Our target is a bacterial DUF5615 domain-containing protein, with this sequence: MRILIDESLPRYLKQVLAEHSAFTVQEMGWAGIRNSELLAKAESNFDVLLTADKNLRYQQNLSGLALAIIVFPSNRLSVVKTLAPQVKDALSVIRQGEIIEL

And here is the 82-residue minibinder we started from: QQLTEREARRVYRRLKRRVRRNPRMRLVRLAIGRELKTGHPLYGIYAPGLAKPIPIRVKKGTPRQAERRVMRAIRRYLRRMQ

The predicted pose of the binder on its target:
């Protein structure tokens, strides 16, 4: 899968997801762009967005996206390390146009 | 009849509580999600010994029916671990 790692999440996730094509927002040169632009770019270039923005689950403007979204409960490295097995597992079953909160 | 986001979240909280209280389910972890186009709730079941997580996608039903579907899947997993 092609995976975009949101700006706030640790680069450590690239190691966890080495079996996939994972890139950070920073690597794409998209740091600091608005959320609406980020989602549009992500949908055009990636299959999955990893984020710690918990408020995405409430946004109605997501309804047309084919992008899959995985939401972390925290961007702290210690939390992300604990969830690494669950992220890999979620990627094995997530469908386009779904959002999952770990 | 489709669960609202509030109802789906309430079911999720009840499920987490029931799993946490049951020692036989201590290794079970849950996730909540939805299909973006429809709003249909999704519950994910994660546990050691599962080759893949079990997704429960809920197109319709009451909160109680959704809760029962997820609990049934967890109990089926536990029986396979015997």
């Amino acid at each position: 899968m092609r995976i975009l790692i949101d700006e706030s999440l640790p680069r450590y996730l690239k190691q966890v997801l080495a079996e996939h094509s994972a890139f950070t927002v920073q690597e794409m040169g998209w740091a600091g762009i608005r959320n609406s632009e980020l989602l549009a770019k992500a949908e055009s270039n990636f299959d999955v967005l990893l984020t710690a923005d918990k408020n995405l689950r409430y946004q109605q403007n997501l309804s047309g996206l084919a992008l899959a979204i995985i939401v972390f409960p925290s961007n702290r490295l210690s939390v992300v390390k604990t969830l690494a097995p669950q992220v890999k597992d979620a990627l094995s079953v997530i469908r386009q146009g779904e959002i999952i909160e770990l | 009849q489709q669960l609202t986001e509030r109802e789906a979240r309430r079911v999720y909280r009840r499920l987490k509580r029931r799993v946490r209280r049951n020692p036989r389910m201590r290794l079970v972890r849950l996730a909540i999600g939805r299909e973006l186009k429809t709003g249909h709730p999704l519950y994910g079941i994660y546990a050691p010994g599962l080759a893949k997580p079990i997704p429960i996608r809920v197109k319709k039903g009451t909160p109680r029916q959704a809760e029962r579907r997820v609990m049934r899947a967890i109990r089926r997993y536990l029986r396979r671990m015997q």

Let's look at the site. The target offered a strand, Glu98 to Glu101, beside a helix carrying Gln86, Asp89 and Val93. The binder's first strand paired with that target strand through backbone hydrogen bonds from Ile32 and Arg34, and binder Leu36 followed in a loop. Binder Tyr46 and Pro53 rested against the helix. Two salt bridges flanked the pairing, from binder Arg9 to target Glu101 and from binder Arg57 to target Glu98.

Every structure and binding outcome here was computed, and nothing was measured at the bench. We'll compare each variant with the reference, meaning the best design up to that point.

## Variant 1: Y46F

Under Y46F, predicted binding was far worse. Tyr46, on the binder's second strand, had packed against target Asp89. Phenylalanine removed only a hydroxyl, yet the binder could no longer be placed reliably. That packing contact alone doesn't explain so large a drop.

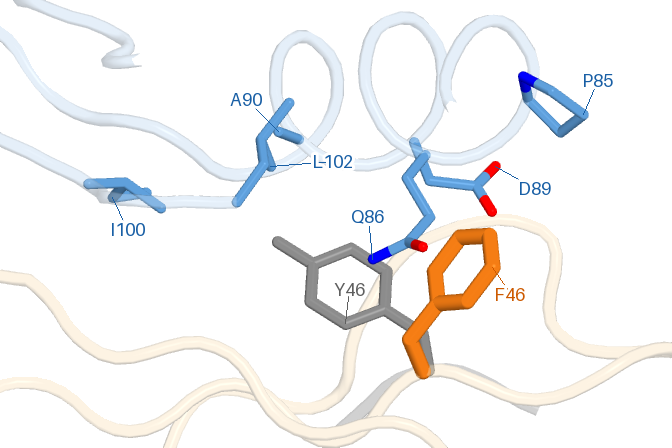
Y46F overlaid on the reference pose near target Gln86, Asp89 and Ala90, with the old side chain gray, the new one orange and target residues blue. Here and below, any dashes link polar atoms that lie close in one sampled model; the text follows the consensus of the predictions, so the two can differ.

## Variant 2: R29G and K52L

When we put R29G and K52L into the binder, predicted affinity fell sharply. Binder Arg29 had leaned on target Gln86, while the binder's loop residue Lys52 only grazed target Ser92 and Val93. No dependable complex emerged. Glycine may have loosened the first strand, but we can't separate the two mutations.

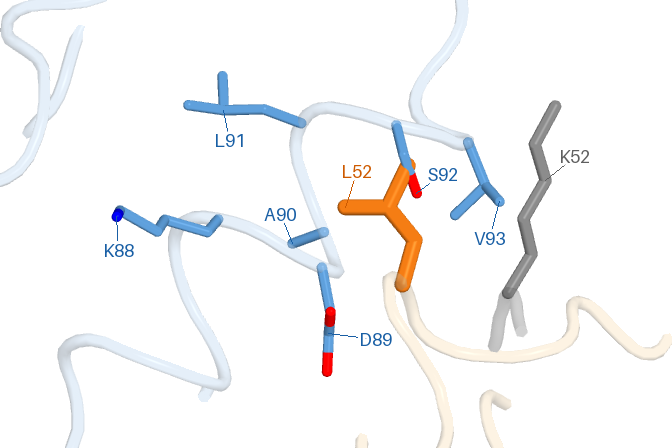
K52L overlaid on the reference pose near target Ser92 and Val93.

## Variant 3: R57Q

The R57Q variant was predicted to bind far worse. On the binder's third strand, Arg57 had formed the salt bridge to target Glu98, hydrogen-bonded to the backbone of target Val93 and packed against target Arg95 despite their like charges. Glutamine left the docking uncertain, plausibly because it is shorter and uncharged.

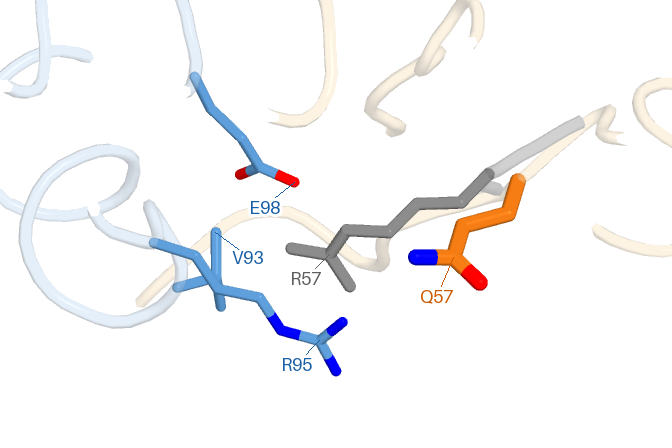
R57Q overlaid on the reference pose beside target Val93, Arg95 and Glu98.

## Variant 4: R34S and L36R

With R34S and L36R, we had a much poorer predicted binder than the reference. Binder Arg34 had lain against target Ile99 and hydrogen-bonded to the backbone of target Arg57. Binder Leu36 had nestled among target Leu62, Gly97 and Ile99. The variant found no convincing position, perhaps because serine lacked reach or because arginine brought charge into a nonpolar patch.

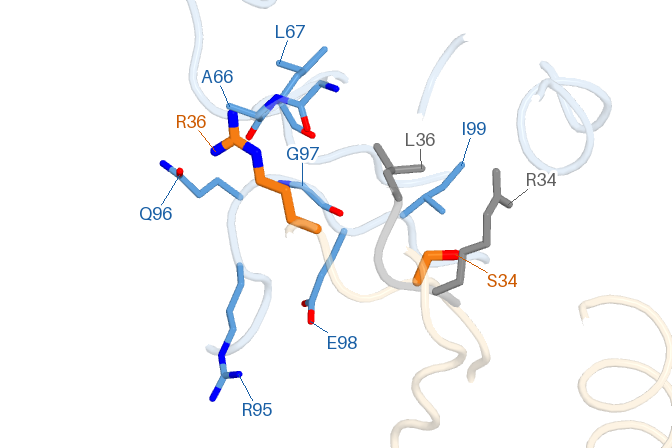
R34S and L36R overlaid on the reference pose near target Leu65, Gly97 and Ile99.

## Variant 5: P55V

Under P55V, predicted binding was better. Pro55, on the binder's third strand, had made no lasting target contact, whereas valine packed against target Val93. Binder Lys52 now also packed on that residue, and binder Leu42 reached target Glu98. Valine suits strands and restores the backbone NH that proline lacks, so it may have steadied the sheet while adding hydrophobic contact. This became the reference.

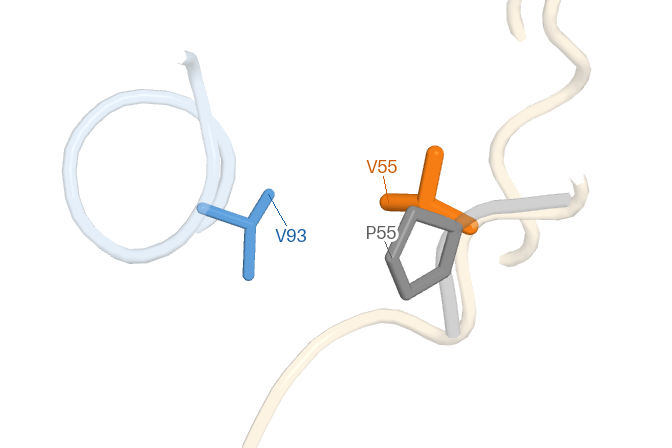
P55V beside target Val93.

## Variant 6: R29Y and L36Y

When R29Y and L36Y went in, computed affinity dropped steeply. Binder Tyr29 kept the contact with target Gln86 and added Leu83 and Leu102. Binder Tyr36 kept leucine's partners, spread onto others including target Leu65 and Ile69, and hydrogen-bonded to the target backbone at Leu67 and Glu98. Notice that these extra contacts neither improved the design nor explain its decline.

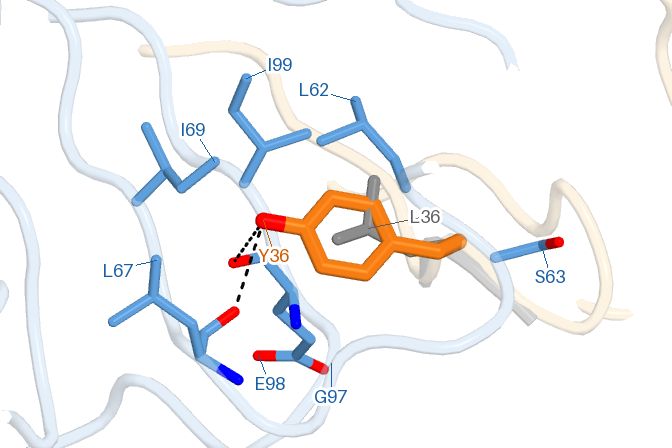
L36Y among target Leu62, Leu67, Ile69, Glu98 and Ile99.

## Variant 7: R29E and L36I

The variant with R29E and L36I was expected to bind far worse. Its placement was too uncertain to tell what survived of binder Arg29's contact with target Gln86, or of binder Leu36's packing. Glutamate reversed a charge, and isoleucine moved a branch closer to the backbone. Either could have mattered.

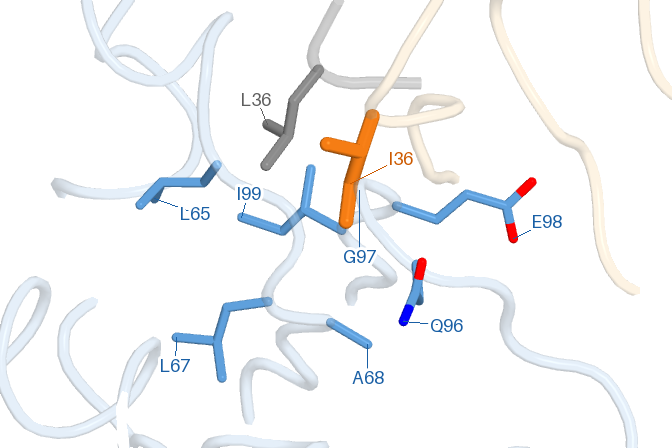
L36I overlaid on the reference pose near target Leu67, Gly97 and Ile99.

## Variant 8: R9K and K37S

R9K with K37S made a much weaker predicted binder than the reference. Arg9, on the binder's first helix, had paired with target Glu101 close to the positive target Arg57, while binder Lys37 only brushed target Ser63 and Gly97. No reliable arrangement emerged. Lysine keeps the charge but lacks arginine's forked hydrogen-bonding group, a possible cost that we can't disentangle from K37S.

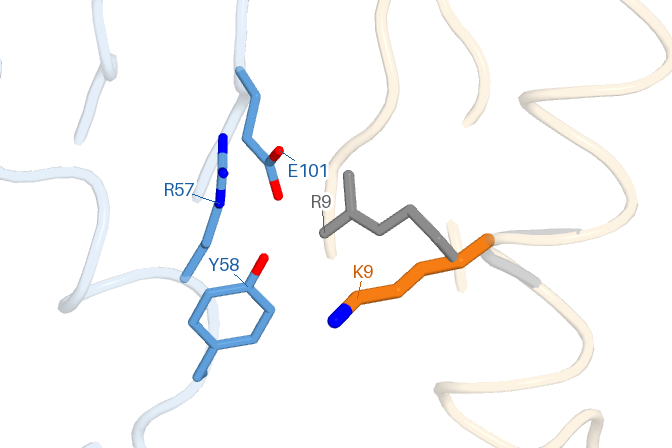
R9K overlaid on the reference pose beside target Arg57, Tyr58 and Glu101.

## Variant 9: A31V and L36F

Under A31V and L36F, modelled binding was far worse. Binder Ala31 had hardly reached the target, whereas valine packed against target Ile100 and Leu102. Binder Phe36 retained leucine's contacts and added target Ser63, Ile69 and Glu98. Meanwhile, binder Tyr46 lost target Ala90. The added bulk may have shifted the fit, though the contacts give no clear explanation.

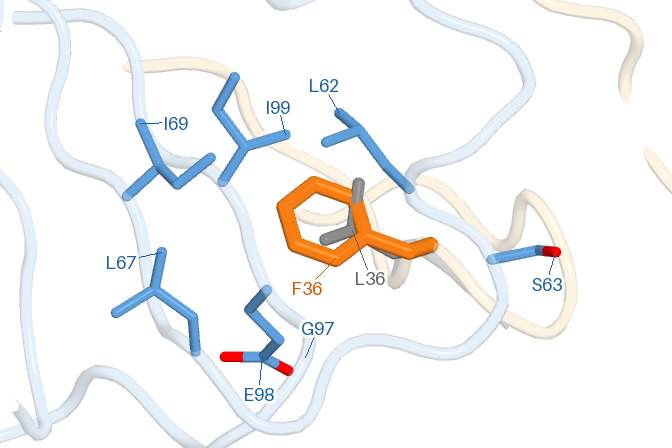
L36F among target Leu62, Ser63, Ile69 and Ile99.

## Variant 10: R29K and K52Y

When we introduced R29K and K52Y, predicted affinity fell. Binder Lys29 only skimmed target Gln86, where arginine had packed, and binder Tyr52 settled on target Ser92 instead of Val93. Either mutation could have loosened the hold on the target helix.

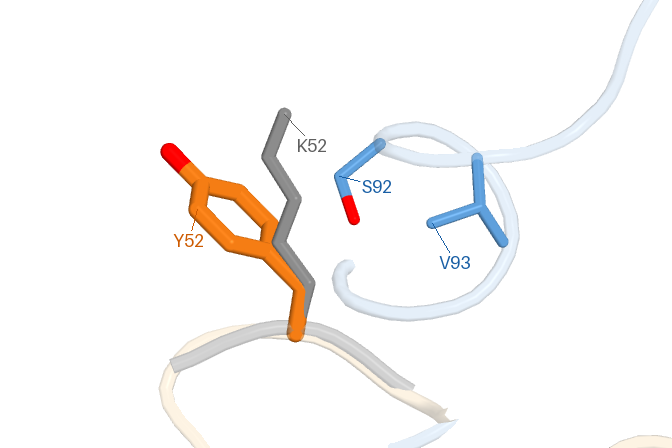
K52Y beside target Ser92 and Val93.

## Variant 11: R34E and L36W

The variant with R34E and L36W bound far worse in the prediction. It gave no trustworthy complex. Glutamate's side chain cannot donate a hydrogen bond to the backbone of target Arg57, as arginine can, and tryptophan may have fitted poorly where leucine met target Leu62 and Ile99.

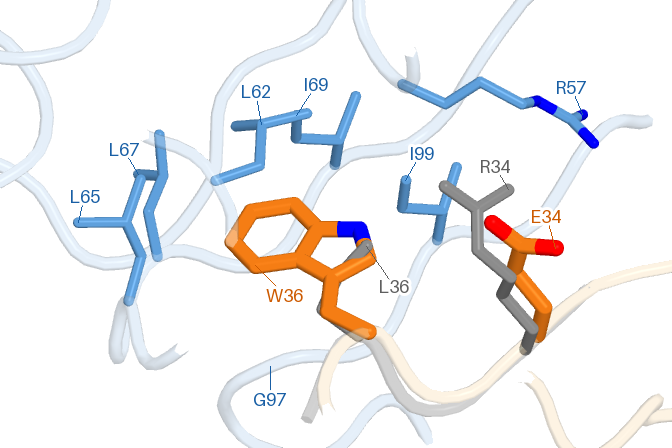
R34E and L36W near target Arg57, Leu62 and Ile99.

## Variant 12: Y46R and R57E

Against this target, Y46R with R57E was a far worse predicted binder than the reference. Binder Tyr46 had covered target Gln86, Asp89 and Ala90, and binder Arg57 had paired with target Glu98. Now the docking was unresolved. Losing the ring may have hurt, as may placing a negative charge opposite that target glutamate.

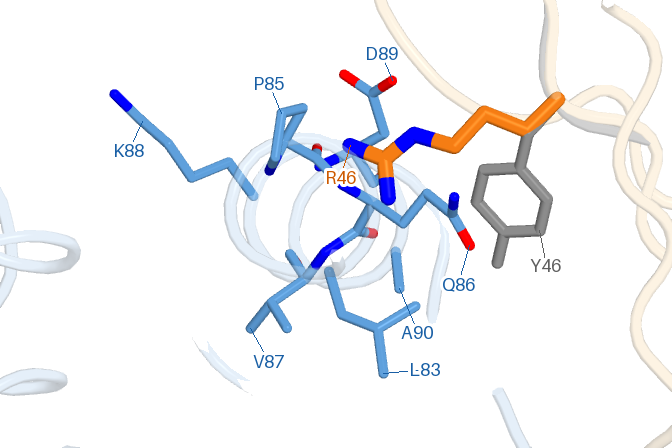
Y46R overlaid on the reference pose near target Gln86, Asp89 and Ala90.

## Variant 13: Y46F and M81Q

Under Y46F and M81Q, predicted binding improved. Binder Phe46 packed against target Gln86, Asp89 and Ala90, just as tyrosine had. Position 81, on the binder's second helix, had no persistent target contact before or after, so the contacts don't explain the gain. You'll remember that Y46F alone did far worse in the starting design. The difference could lie in M81Q, the P55V background or both. Both new mutations joined P55V in the reference.

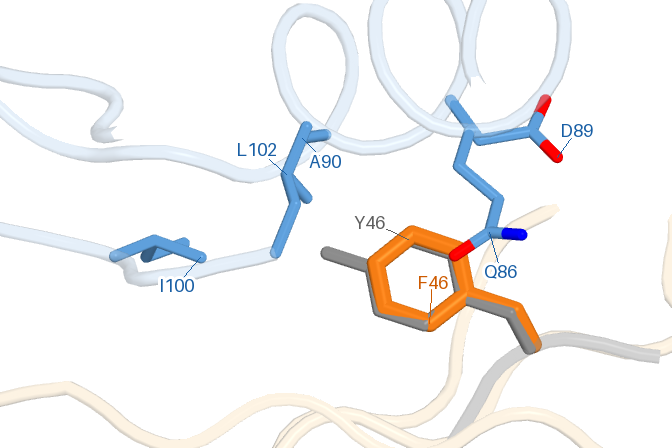
Y46F beside target Gln86, Asp89 and Ala90.

## Variant 14: L42H

When we put L42H into the binder, expected affinity fell. Leu42, on the binder's second strand, had touched target Glu98 and Ile100, but histidine kept only Glu98. A polar ring probably suited the hydrophobic Ile100 less well, and a backbone hydrogen bond gained between binder Lys37 and target Ser63 did not compensate.

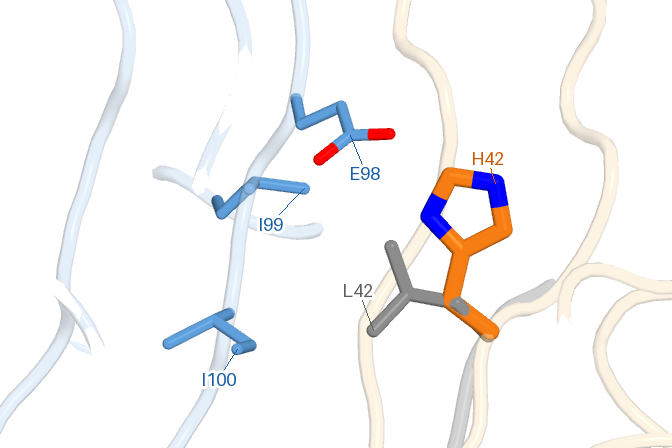
L42H beside target Glu98, Ile99 and Ile100.

## Variant 15: R57W

The R57W variant was predicted to bind much more weakly. Binder Trp57 made only glancing contact with target Arg95 and Glu98, and both the salt bridge and the hydrogen bond to target Val93 disappeared. Together with R57Q, this suggests that the position depended on arginine's charge and reach.

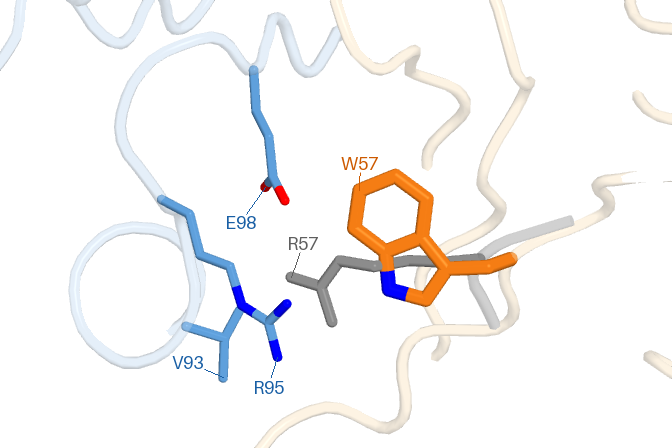
R57W near target Val93, Arg95 and Glu98.

## Variant 16: I32R and R34Y

Compared with the reference, I32R with R34Y was a far poorer binder in the model. Binder Ile32 and Arg34 had packed against target Glu101 and Ile99, respectively, and paired with their backbones. The variant couldn't be positioned with confidence. Backbone bonds can in principle survive such mutations, so side-chain fit probably mattered at one or both positions.

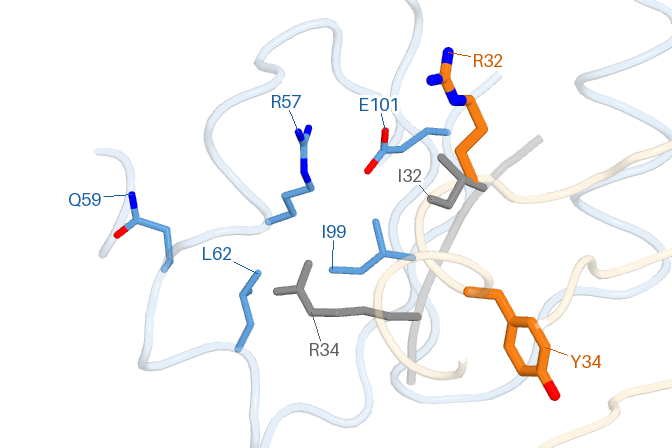
I32R and R34Y near target Arg57, Ile99 and Glu101.

## Variant 17: L42M and G44L

Under L42M and G44L, computed binding was better. Binder Met42 preserved the contacts with target Glu98 and Ile100. Along the same strand, binder Leu44 reached target Ile100, where glycine had made no stable contact. Binder Ala31 gained packing on target Leu102, while binder Phe46 lost target Ala90. Fuller hydrophobic cover of target Ile100 is a plausible reason, although neither mutation was tried alone. Both were kept.

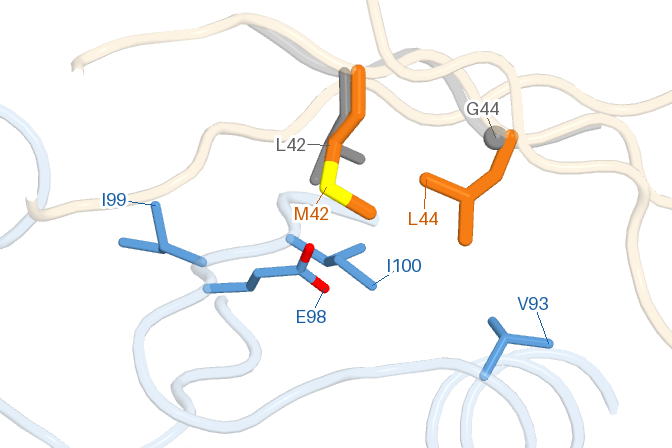
L42M and G44L near target Val93, Glu98 and Ile100.

## What this target wants

The best design overall carried L42M, G44L, Y46F, P55V and M81Q. It was predicted to bind far better than the start, with a confidently modelled interface.

Here is its sequence: QQLTEREARRVYRRLKRRVRRNPRMRLVRLAIGRELKTGHPMYLIFAPGLAKPIVIRVKKGTPRQAERRVMRAIRRYLRRQQ

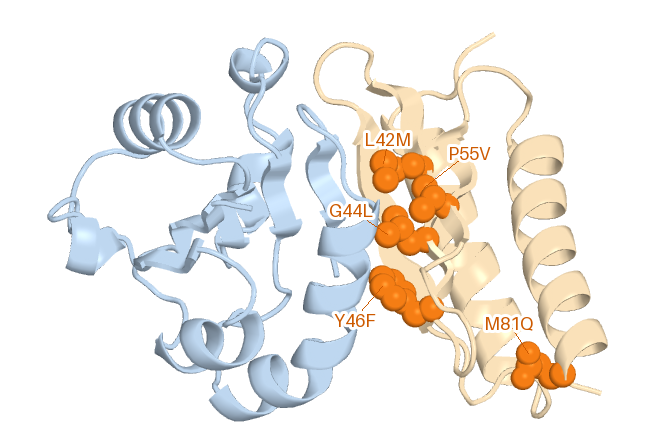
The whole final complex, with the target pale blue, the binder pale orange and side chains that differ from the start as orange spheres.

So what should you take home? The predictions favor a binder strand paired with target Ile99 to Glu101, with binder Ile32 and Arg34 making that pairing and Leu36 tucked against target Leu62 and Ile99. Every variant replacing that leucine did far worse, even with added contacts, though each carried a second mutation.

They also favor arginines facing the target's glutamates. The evidence is strongest for binder Arg57 opposite target Glu98, and less direct for binder Arg9 opposite target Glu101.

Across the sheet, they favor hydrophobic side chains: binder Met42 and Leu44 over target Ile100, and binder Val55 over target Val93. An aromatic ring at binder position 46 appears to suit the target helix, with the choice of ring depending on the rest of the sequence.

Finally, the predictions argue against a polar residue like histidine at binder position 42, against giving up the binder's arginine at 57, and against adding bulk at 36 merely to touch more of the target.